# Nanobody mutants against ribonuclease P protein component

Target, ribonuclease P protein component: MDTTKRYCFKKNEKIKSRKAIEHLFKSGNQFSNFPFKILWSLNETTPSCLQTGFAVSSKHFKKAVERNRIKRLMREAYRLQKNELKNQLIKNNKQLSVFFIYIGNELPKYNFIFEKTGNVLKRLLKILNDQQLNENN

Starting nanobody (both chains numbered sequentially): QVQLVESGGGLVQAGGSLRLSCAASGSVSILNRMGWYRQAPGKERELVAAILLDFGFAYYADSVKGRFTISRDNAKNTVYLQMNSLKPEDTAVYYCAAATSLQPYKYWGQGTQVTVSS

Backbone model:
């Protein structure tokens, strides 16, 4: 009877379903923050949840081991920086789905990915806050 | 503002191939994503494949992955759906759709029928 009723379980923080990915490509918004292309969707659905998925285009990286290495860097950078955005979603009773697509042409160093992931999360936080400001005056 | 014209549909036997085309005209610079949807009789319209126009990243529904390929020709503002190893369950009207940054899939073609006989 606490915050658990207002936020999804940890297992639901990953975009796993075909319908969730389809929804982002069908009706999601997008922006670019190099080296990422971001698809995102914001809903007023209970419980609140921050759901994420990660992809690396095979355009520049033909080997699965390289793509998986980049995805692992992205997941770790995201995990360490997600909490402010997650907390704001809980506060505002919102669900956010975000799909990170790496479009860089080089194997990135972790510190680069960490910084750029942070920039994306700040931009998403600003989007959420601007929408909330319009709703609350 | 934006018109989408599909072509390439038709009747084909199972195991065969078809290539659909979608030509975009008008204010095409505002588009950032194009996709193919299909609707079988009595079913809801479903996304089959989509492509991000600025980078070319493609998404495929699981039911068509490995058999269908979406591609684009930026010079002609045209998106293609190559459909191989067709199955009777692929029978549907196929629609081209296009999105902008603020209006997901606002623009739609009239559709083209694909019929796969067994």
């Amino acid at each position: 009877m606490d915050t658990t009723k207002r936020y999804c379980f940890k297992k639901n923080e990953k975009i796993k379903s075909r319908k969730a990915i389809e929804h982002l490509f069908k009706s999601g918004n997008q922006f670019s923050n190099f080296p990422f292309k971001i698809l995102w969707s914001l809903n007023e659905t209970t419980p609140s949840c921050l759901q994420t998925g990660f992809a690396v285009s095979s355009k520049h990286f033909k080997k699965a081991v390289e793509r998986n290495r980049i995805k692992r860097l992205m997941r770790e950078a995201y995990r360490l920086q997600k909490n402010e955005l997650k907390n704001q979603l809980i506060k505002n009773n919102k669900q956010l789905s975000v799909f990170f697509i790496y479009i860089g042409n080089e194997l990135p160093k972790y510190n680069f990915i960490f910084e750029k992931t942070g920039n994306v999360l700040k931009r998403l936080l600003k989007i959420l806050n601007d929408q909330q400001l319009n709703e609350n005056n | 503002q934006v018109q989408l014209v599909e072509s390439g549909g038709g009747l084909v036997q199972a195991g065969g191939s078809l290539r659909l085309s979608c030509a975009a005209s008008g204010s095409v610079s505002i588009l950032n994503r194009m996709g193919w949807y299909r609707q079988a009789p009595g079913k809801e319209r479903e996304l089959v494949a989509a492509i991000l126009l600025d980078f070319g990243f493609a998404y495929y529904a699981d039911s068509v992955k490995g058999r269908f390929t979406i591609s684009r020709d930026n010079a002609k503002n045209t998106v293609y759906l190559q459909m191989n190893s067709l199955k009777p369950e692929d029978t549907a009207v196929y629609y081209c759709a296009a999105a902008t940054s603020l209006q997901p899939y606002k623009y739609w073609g009239q559709g083209t029928q694909v019929t796969v006989s067994s």

All structures and effects on binding here are computed predictions, not measurements.

## 1. Leu102 to Arg

Problem: The starting binder has no reliable placement on the target, so its contacts are unknown. With CDR3 Leu102 changed to Arg, is binding weaker or stronger?

Solution: Stronger, by prediction, and this mutant becomes the baseline. Arg102 makes no consistent target contact that would explain the gain.

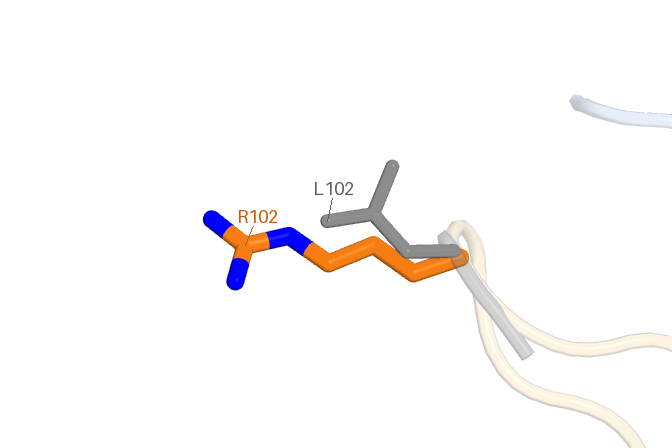
Leu102 to Arg, with no target residue in range; close-ups show old side chains gray, new ones orange and target residues blue. These views use one predicted model apiece and draw its polar contacts as dashes; some don't hold up in repeat predictions, and the text doesn't count them.

## 2. Leu52 to Trp

Problem: CDR2 Leu52 rests against target Phe25. What happens to binding with Trp here?

Solution: Predicted binding weakens. The binder loses its reliable placement, perhaps because the indole is too bulky.

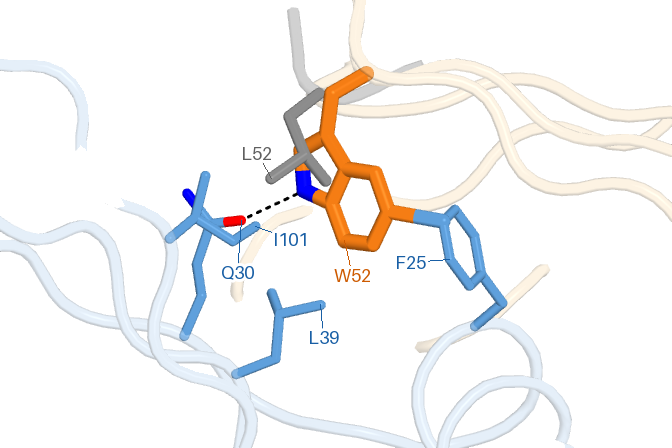
Leu52 to Trp near target Phe25 and Leu39.

## 3. Phe57 to Tyr

Problem: CDR2 Phe57 touches target Phe25, Ala55, Ser57 and Ile101. Does the Tyr mutant bind less well?

Solution: No, predicted binding is similar, and Phe57 stays. Tyr keeps those partners except Ala55, suggesting either ring suits this largely nonpolar patch.

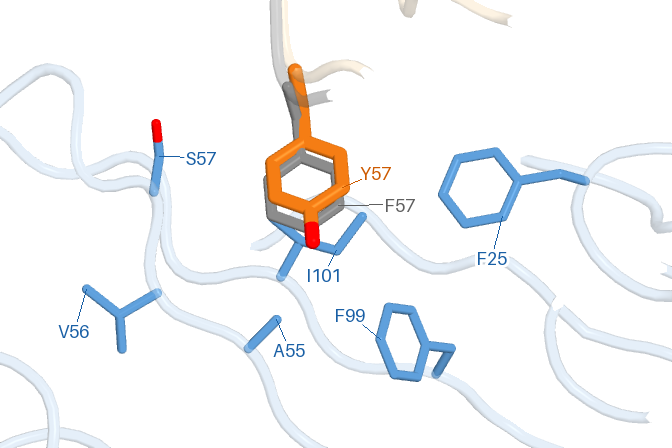
Phe57 to Tyr near target Phe25, Ala55 and Ile101.

## 4. Arg33 to Asp

Problem: CDR1 Arg33 hydrogen-bonds to the target backbone at Phe25 and Gly28. Is Asp a downgrade?

Solution: Yes, a large predicted downgrade. No convincing complex forms, probably because short, acidic Asp cannot donate those hydrogen bonds.

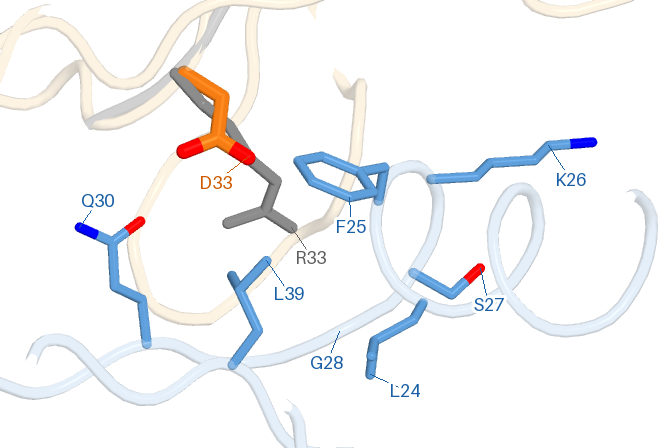
Arg33 to Asp, overlaid on the baseline pose, near target Phe25 and Gly28.

## 5. Asn32 to Ala

Problem: CDR1 Asn32 touches and hydrogen-bonds to target Gln30. In what direction, if any, does Ala move binding?

Solution: Upward, in the prediction, so Ala32 joins the baseline. It still touches Gln30, suggesting the hydrogen bond is dispensable. Binder framework residues Tyr37 and Leu47 now meet target Lys26, which may help.

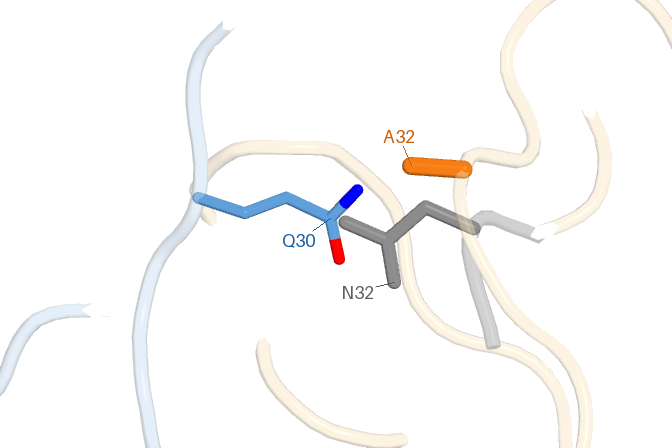
Asn32 to Ala beside target Gln30.

## 6. Arg33 to Asn and Gly56 to Tyr

Problem: Binder Arg33 now also hydrogen-bonds to target Gln30, while CDR2 Gly56 has no consistent partner. Do Asn33 and Tyr56 make the binder stickier?

Solution: No, far less sticky as modelled, with no dependable placement. Losing arginine's bonds is a plausible cause, though Tyr56 may contribute.

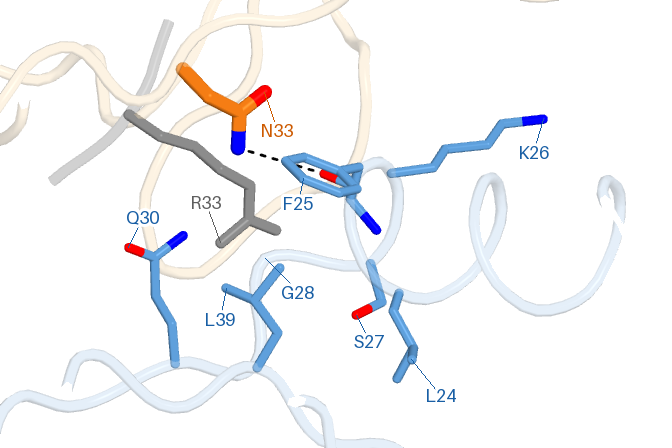
Arg33 to Asn near target Phe25, Gly28 and Gln30.

## 7. Phe55 to Arg

Problem: CDR2 Phe55 lies against target Ser57, Lys59, His60 and Ile103. Is binding weaker or stronger with Arg?

Solution: Weaker, by prediction. Of those partners Arg keeps only Ile103, and nearby target lysines may repel its charge.

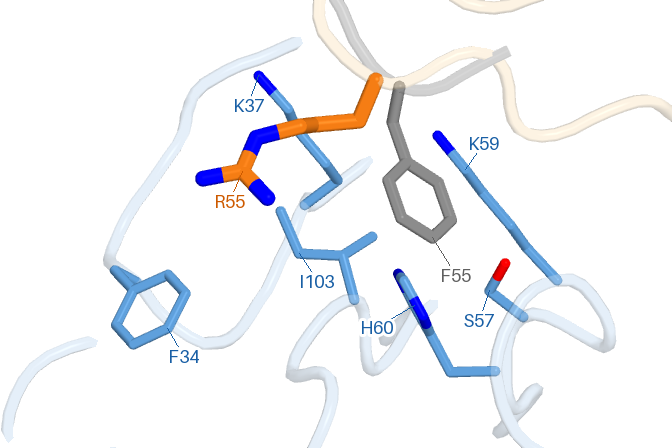
Phe55 to Arg near target Lys37, Lys59 and Ile103.

## 8. Asp54 to Glu and Pro104 to Ala

Problem: CDR2 Asp54 forms a salt bridge with target Lys37, and CDR3 Pro104 touches target Ser27. What happens with Glu54 and Ala104?

Solution: Predicted binding is roughly unchanged, so neither is kept. Both interactions survive, which may explain the tie, and Glu54 adds a hydrogen bond to target Ser32.

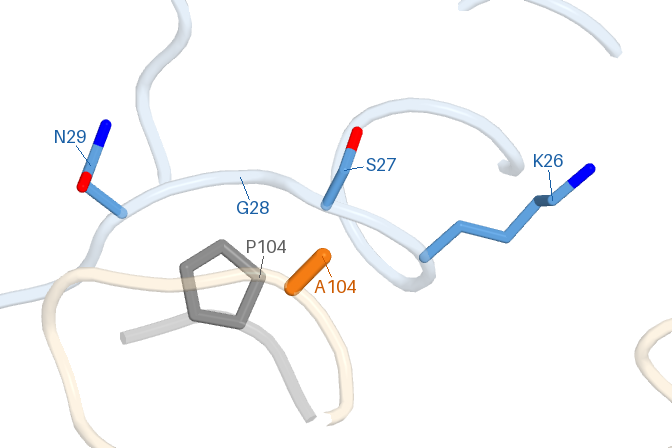
Pro104 to Ala near target Ser27 and Gly28.

## 9. Phe55 to Leu

Problem: Binder Phe55 spans target Ser57, Lys59, His60 and Ile103. Does the Leu mutant bind less well?

Solution: Yes, less well as modelled. Leu touches target Ile101 and Ile103, which apparently does not make up for the ring's wider reach in this baseline.

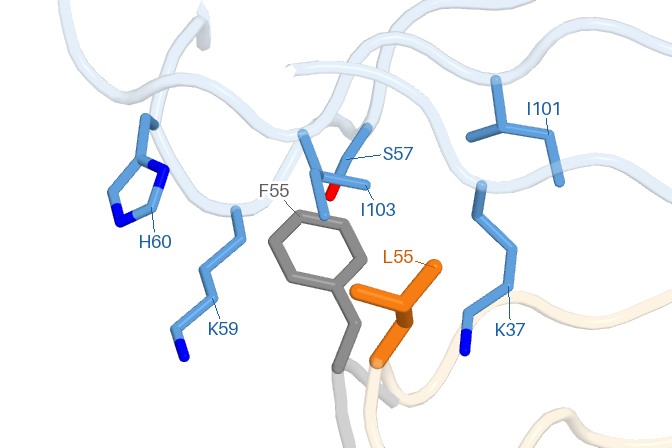
Phe55 to Leu near target His60, Ile101 and Ile103.

## 10. Arg102 to Leu and Pro104 to His

Problem: In CDR3, Arg102 only grazes target Asn29, Trp40 and Ile127, while Pro104 meets target Ser27. Is Leu102 with His104 a downgrade?

Solution: Yes, a steep predicted downgrade, leaving no reliable placement. Undoing the first mutation probably contributes, but the effect of His104 is not isolated.

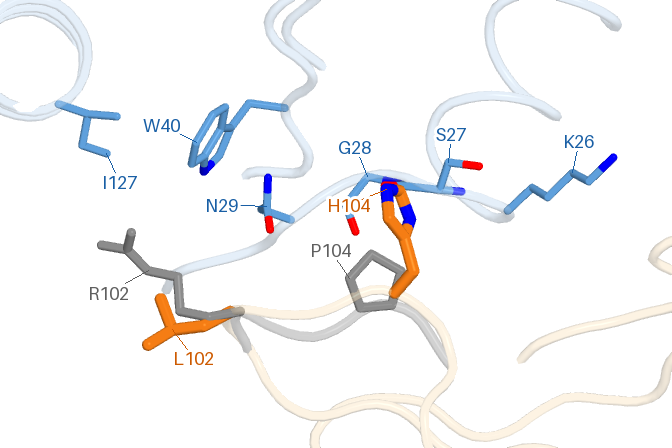
Arg102 to Leu and Pro104 to His, overlaid on the baseline pose, near target Ser27, Asn29 and Trp40.

## 11. Gln103 to Gly

Problem: CDR3 Gln103 has no consistent target contact. Which way, if any, does Gly move binding?

Solution: Sharply upward, in the prediction, and Gly103 joins the baseline. Its backbone hydrogen-bonds to target Asn29 and to the backbone of target Gly28. Lacking a side chain, glycine likely lets the loop bend closer.

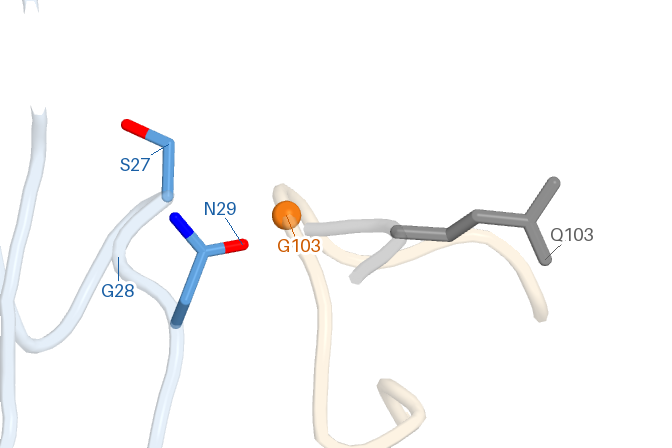
Gln103 to Gly, with the old binder overlaid on the new pose, near target Gly28 and Asn29.

## 12. Pro104 to Ala

Problem: Binder Pro104 still rests on target Ser27. Does Ala alone make the binder stickier?

Solution: No, about equally sticky as modelled, and Pro104 stays. Ala keeps the contact, so proline's rigid ring seems unnecessary.

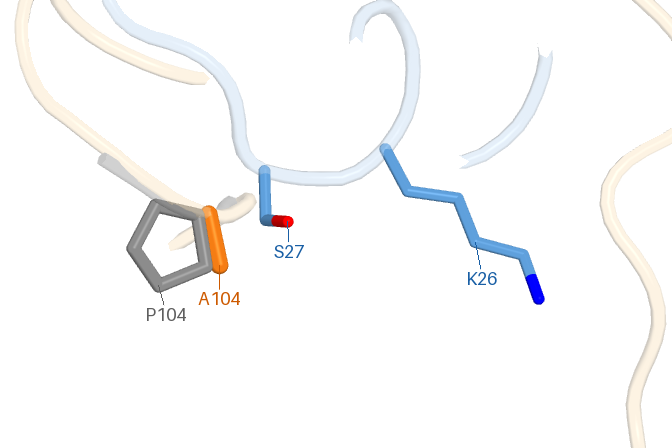
Pro104 to Ala beside target Lys26 and Ser27.

## 13. Phe55 to Glu

Problem: Binder Phe55 now contacts target Lys37, Ile101 and Ile103. Is binding weaker or stronger with Glu?

Solution: Neither, by prediction, so the baseline stands. Glu touches only Ile103, but attraction to nearby target lysines may offset the lost packing.

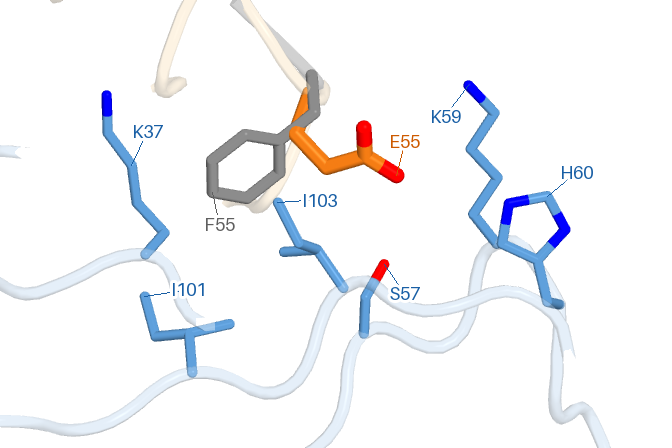
Phe55 to Glu near target Lys37, Lys59 and Ile103.

## 14. Asp54 to Lys

Problem: Binder Asp54 pairs with target Lys37. What happens if Lys reverses its charge?

Solution: Predicted binding hardly changes, and Asp54 stays. Lys54 finds no lasting partner, suggesting the salt bridge adds little, as is common on exposed surfaces.

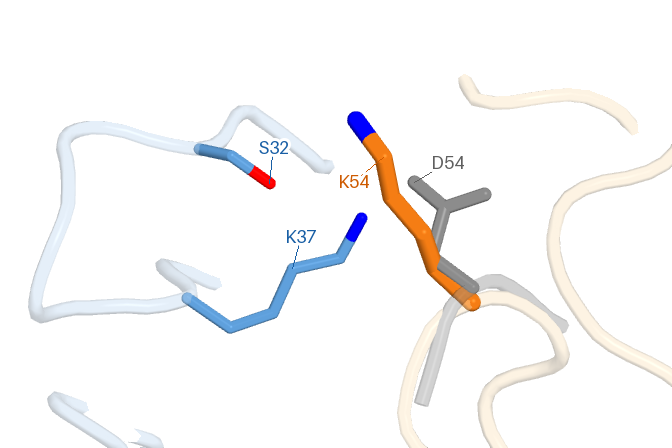
Asp54 to Lys near target Ser32 and Lys37.

## 15. Phe55 to Ile and Ser101 to Asn

Problem: Binder Phe55 touches target Lys37, Ile101 and Ile103. CDR3 Ser101 lies against target Gln30, their backbones hydrogen-bonded. Does the mutant with Ile55 and Asn101 bind less well?

Solution: No, it is predicted to bind better and becomes the baseline. Both positions keep their partners, so contacts do not explain the gain, and neither mutation can be credited alone.

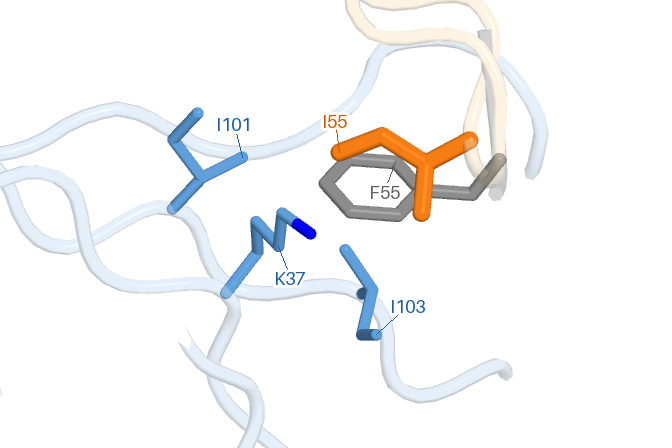
Phe55 to Ile near target Lys37, Ile101 and Ile103.

## 16. Ala50 to Leu

Problem: CDR2 Ala50 sits against target Phe25. Should Leu be considered a downgrade?

Solution: Yes, a large one as modelled. Leu still touches Phe25, but binder Arg33 and Leu47 stop packing against that ring, and Arg33 loses its bond to target Gln30. The extra bulk probably displaces these neighbors.

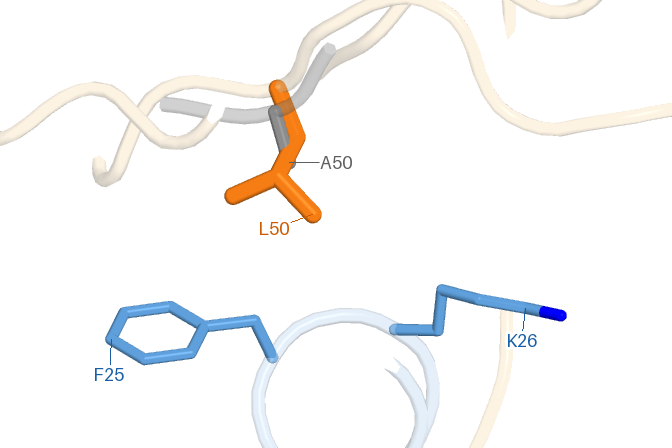
Ala50 to Leu beside target Phe25 and Lys26.

## 17. Arg33 to Tyr and Asp54 to Asn

Problem: Binder Arg33 engages target Phe25, Gly28 and Gln30, while binder Asp54 pairs with target Lys37. In what direction, if any, do Tyr33 and Asn54 move binding?

Solution: Far downward, by prediction, with no dependable complex. Since position 54 tolerates even Lys, losing Arg33 is the likelier cause, though neither mutation is tested alone.

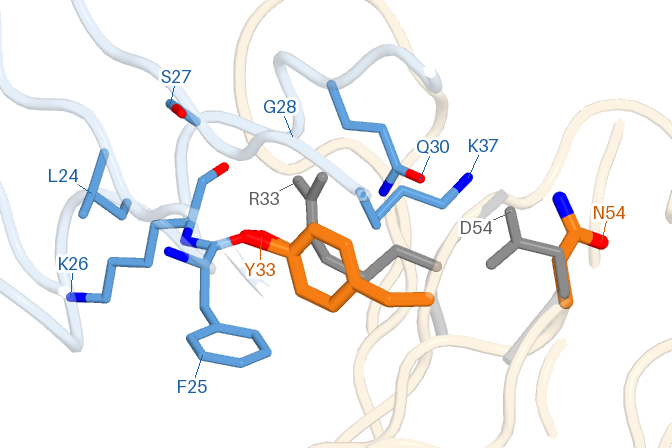
Arg33 to Tyr and Asp54 to Asn near target Phe25, Gln30 and Lys37.

## What the predictions favor

The best design overall: QVQLVESGGGLVQAGGSLRLSCAASGSVSILARMGWYRQAPGKERELVAAILLDIGFAYYADSVKGRFTISRDNAKNTVYLQMNSLKPEDTAVYYCAAATNRGPYKYWGQGTQVTVSS

It carries Ala32, Ile55, Asn101, Arg102 and Gly103, has a confidently modelled interface, and is predicted to bind far better than the start.

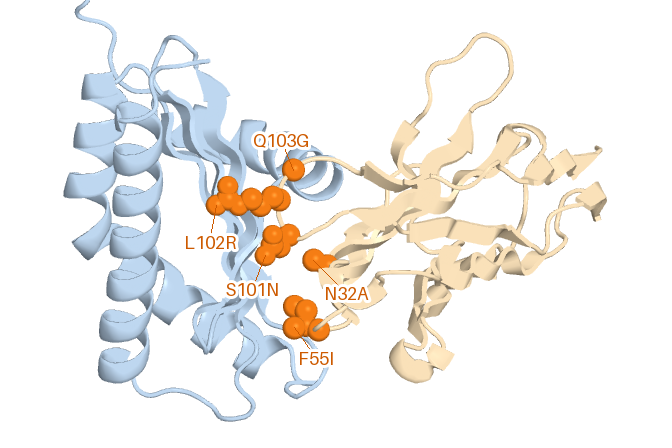
The final complex, target pale blue and binder pale orange, with side chains that differ from the start as orange spheres.

The predictions favor a binder that surrounds target Phe25 with nonpolar and aromatic side chains: Leu47, Ala50, Leu52, Phe57 and Tyr59. Size appears to matter: position 50 does better small and 52 medium-sized, while 57 accepts Phe or Tyr.

They also favor hydrogen bonds along the target backbone from Phe25 to Gln30, supplied by the binder's long, basic Arg33, by Tyr105, and by the backbones of Asn101 and flexible Gly103. Small Ala32 helps, as does Arg102, for reasons the contacts leave unclear.

Binder position 54 tolerates either charge, and 104 takes Pro or Ala. Position 55 follows no simple rule: Ile does well alongside Asn101 and Glu is tolerated, but Arg and Leu fare worse than Phe on an earlier baseline. Above all, the predictions argue against replacing binder Arg33 or adding bulk at positions 50 and 52.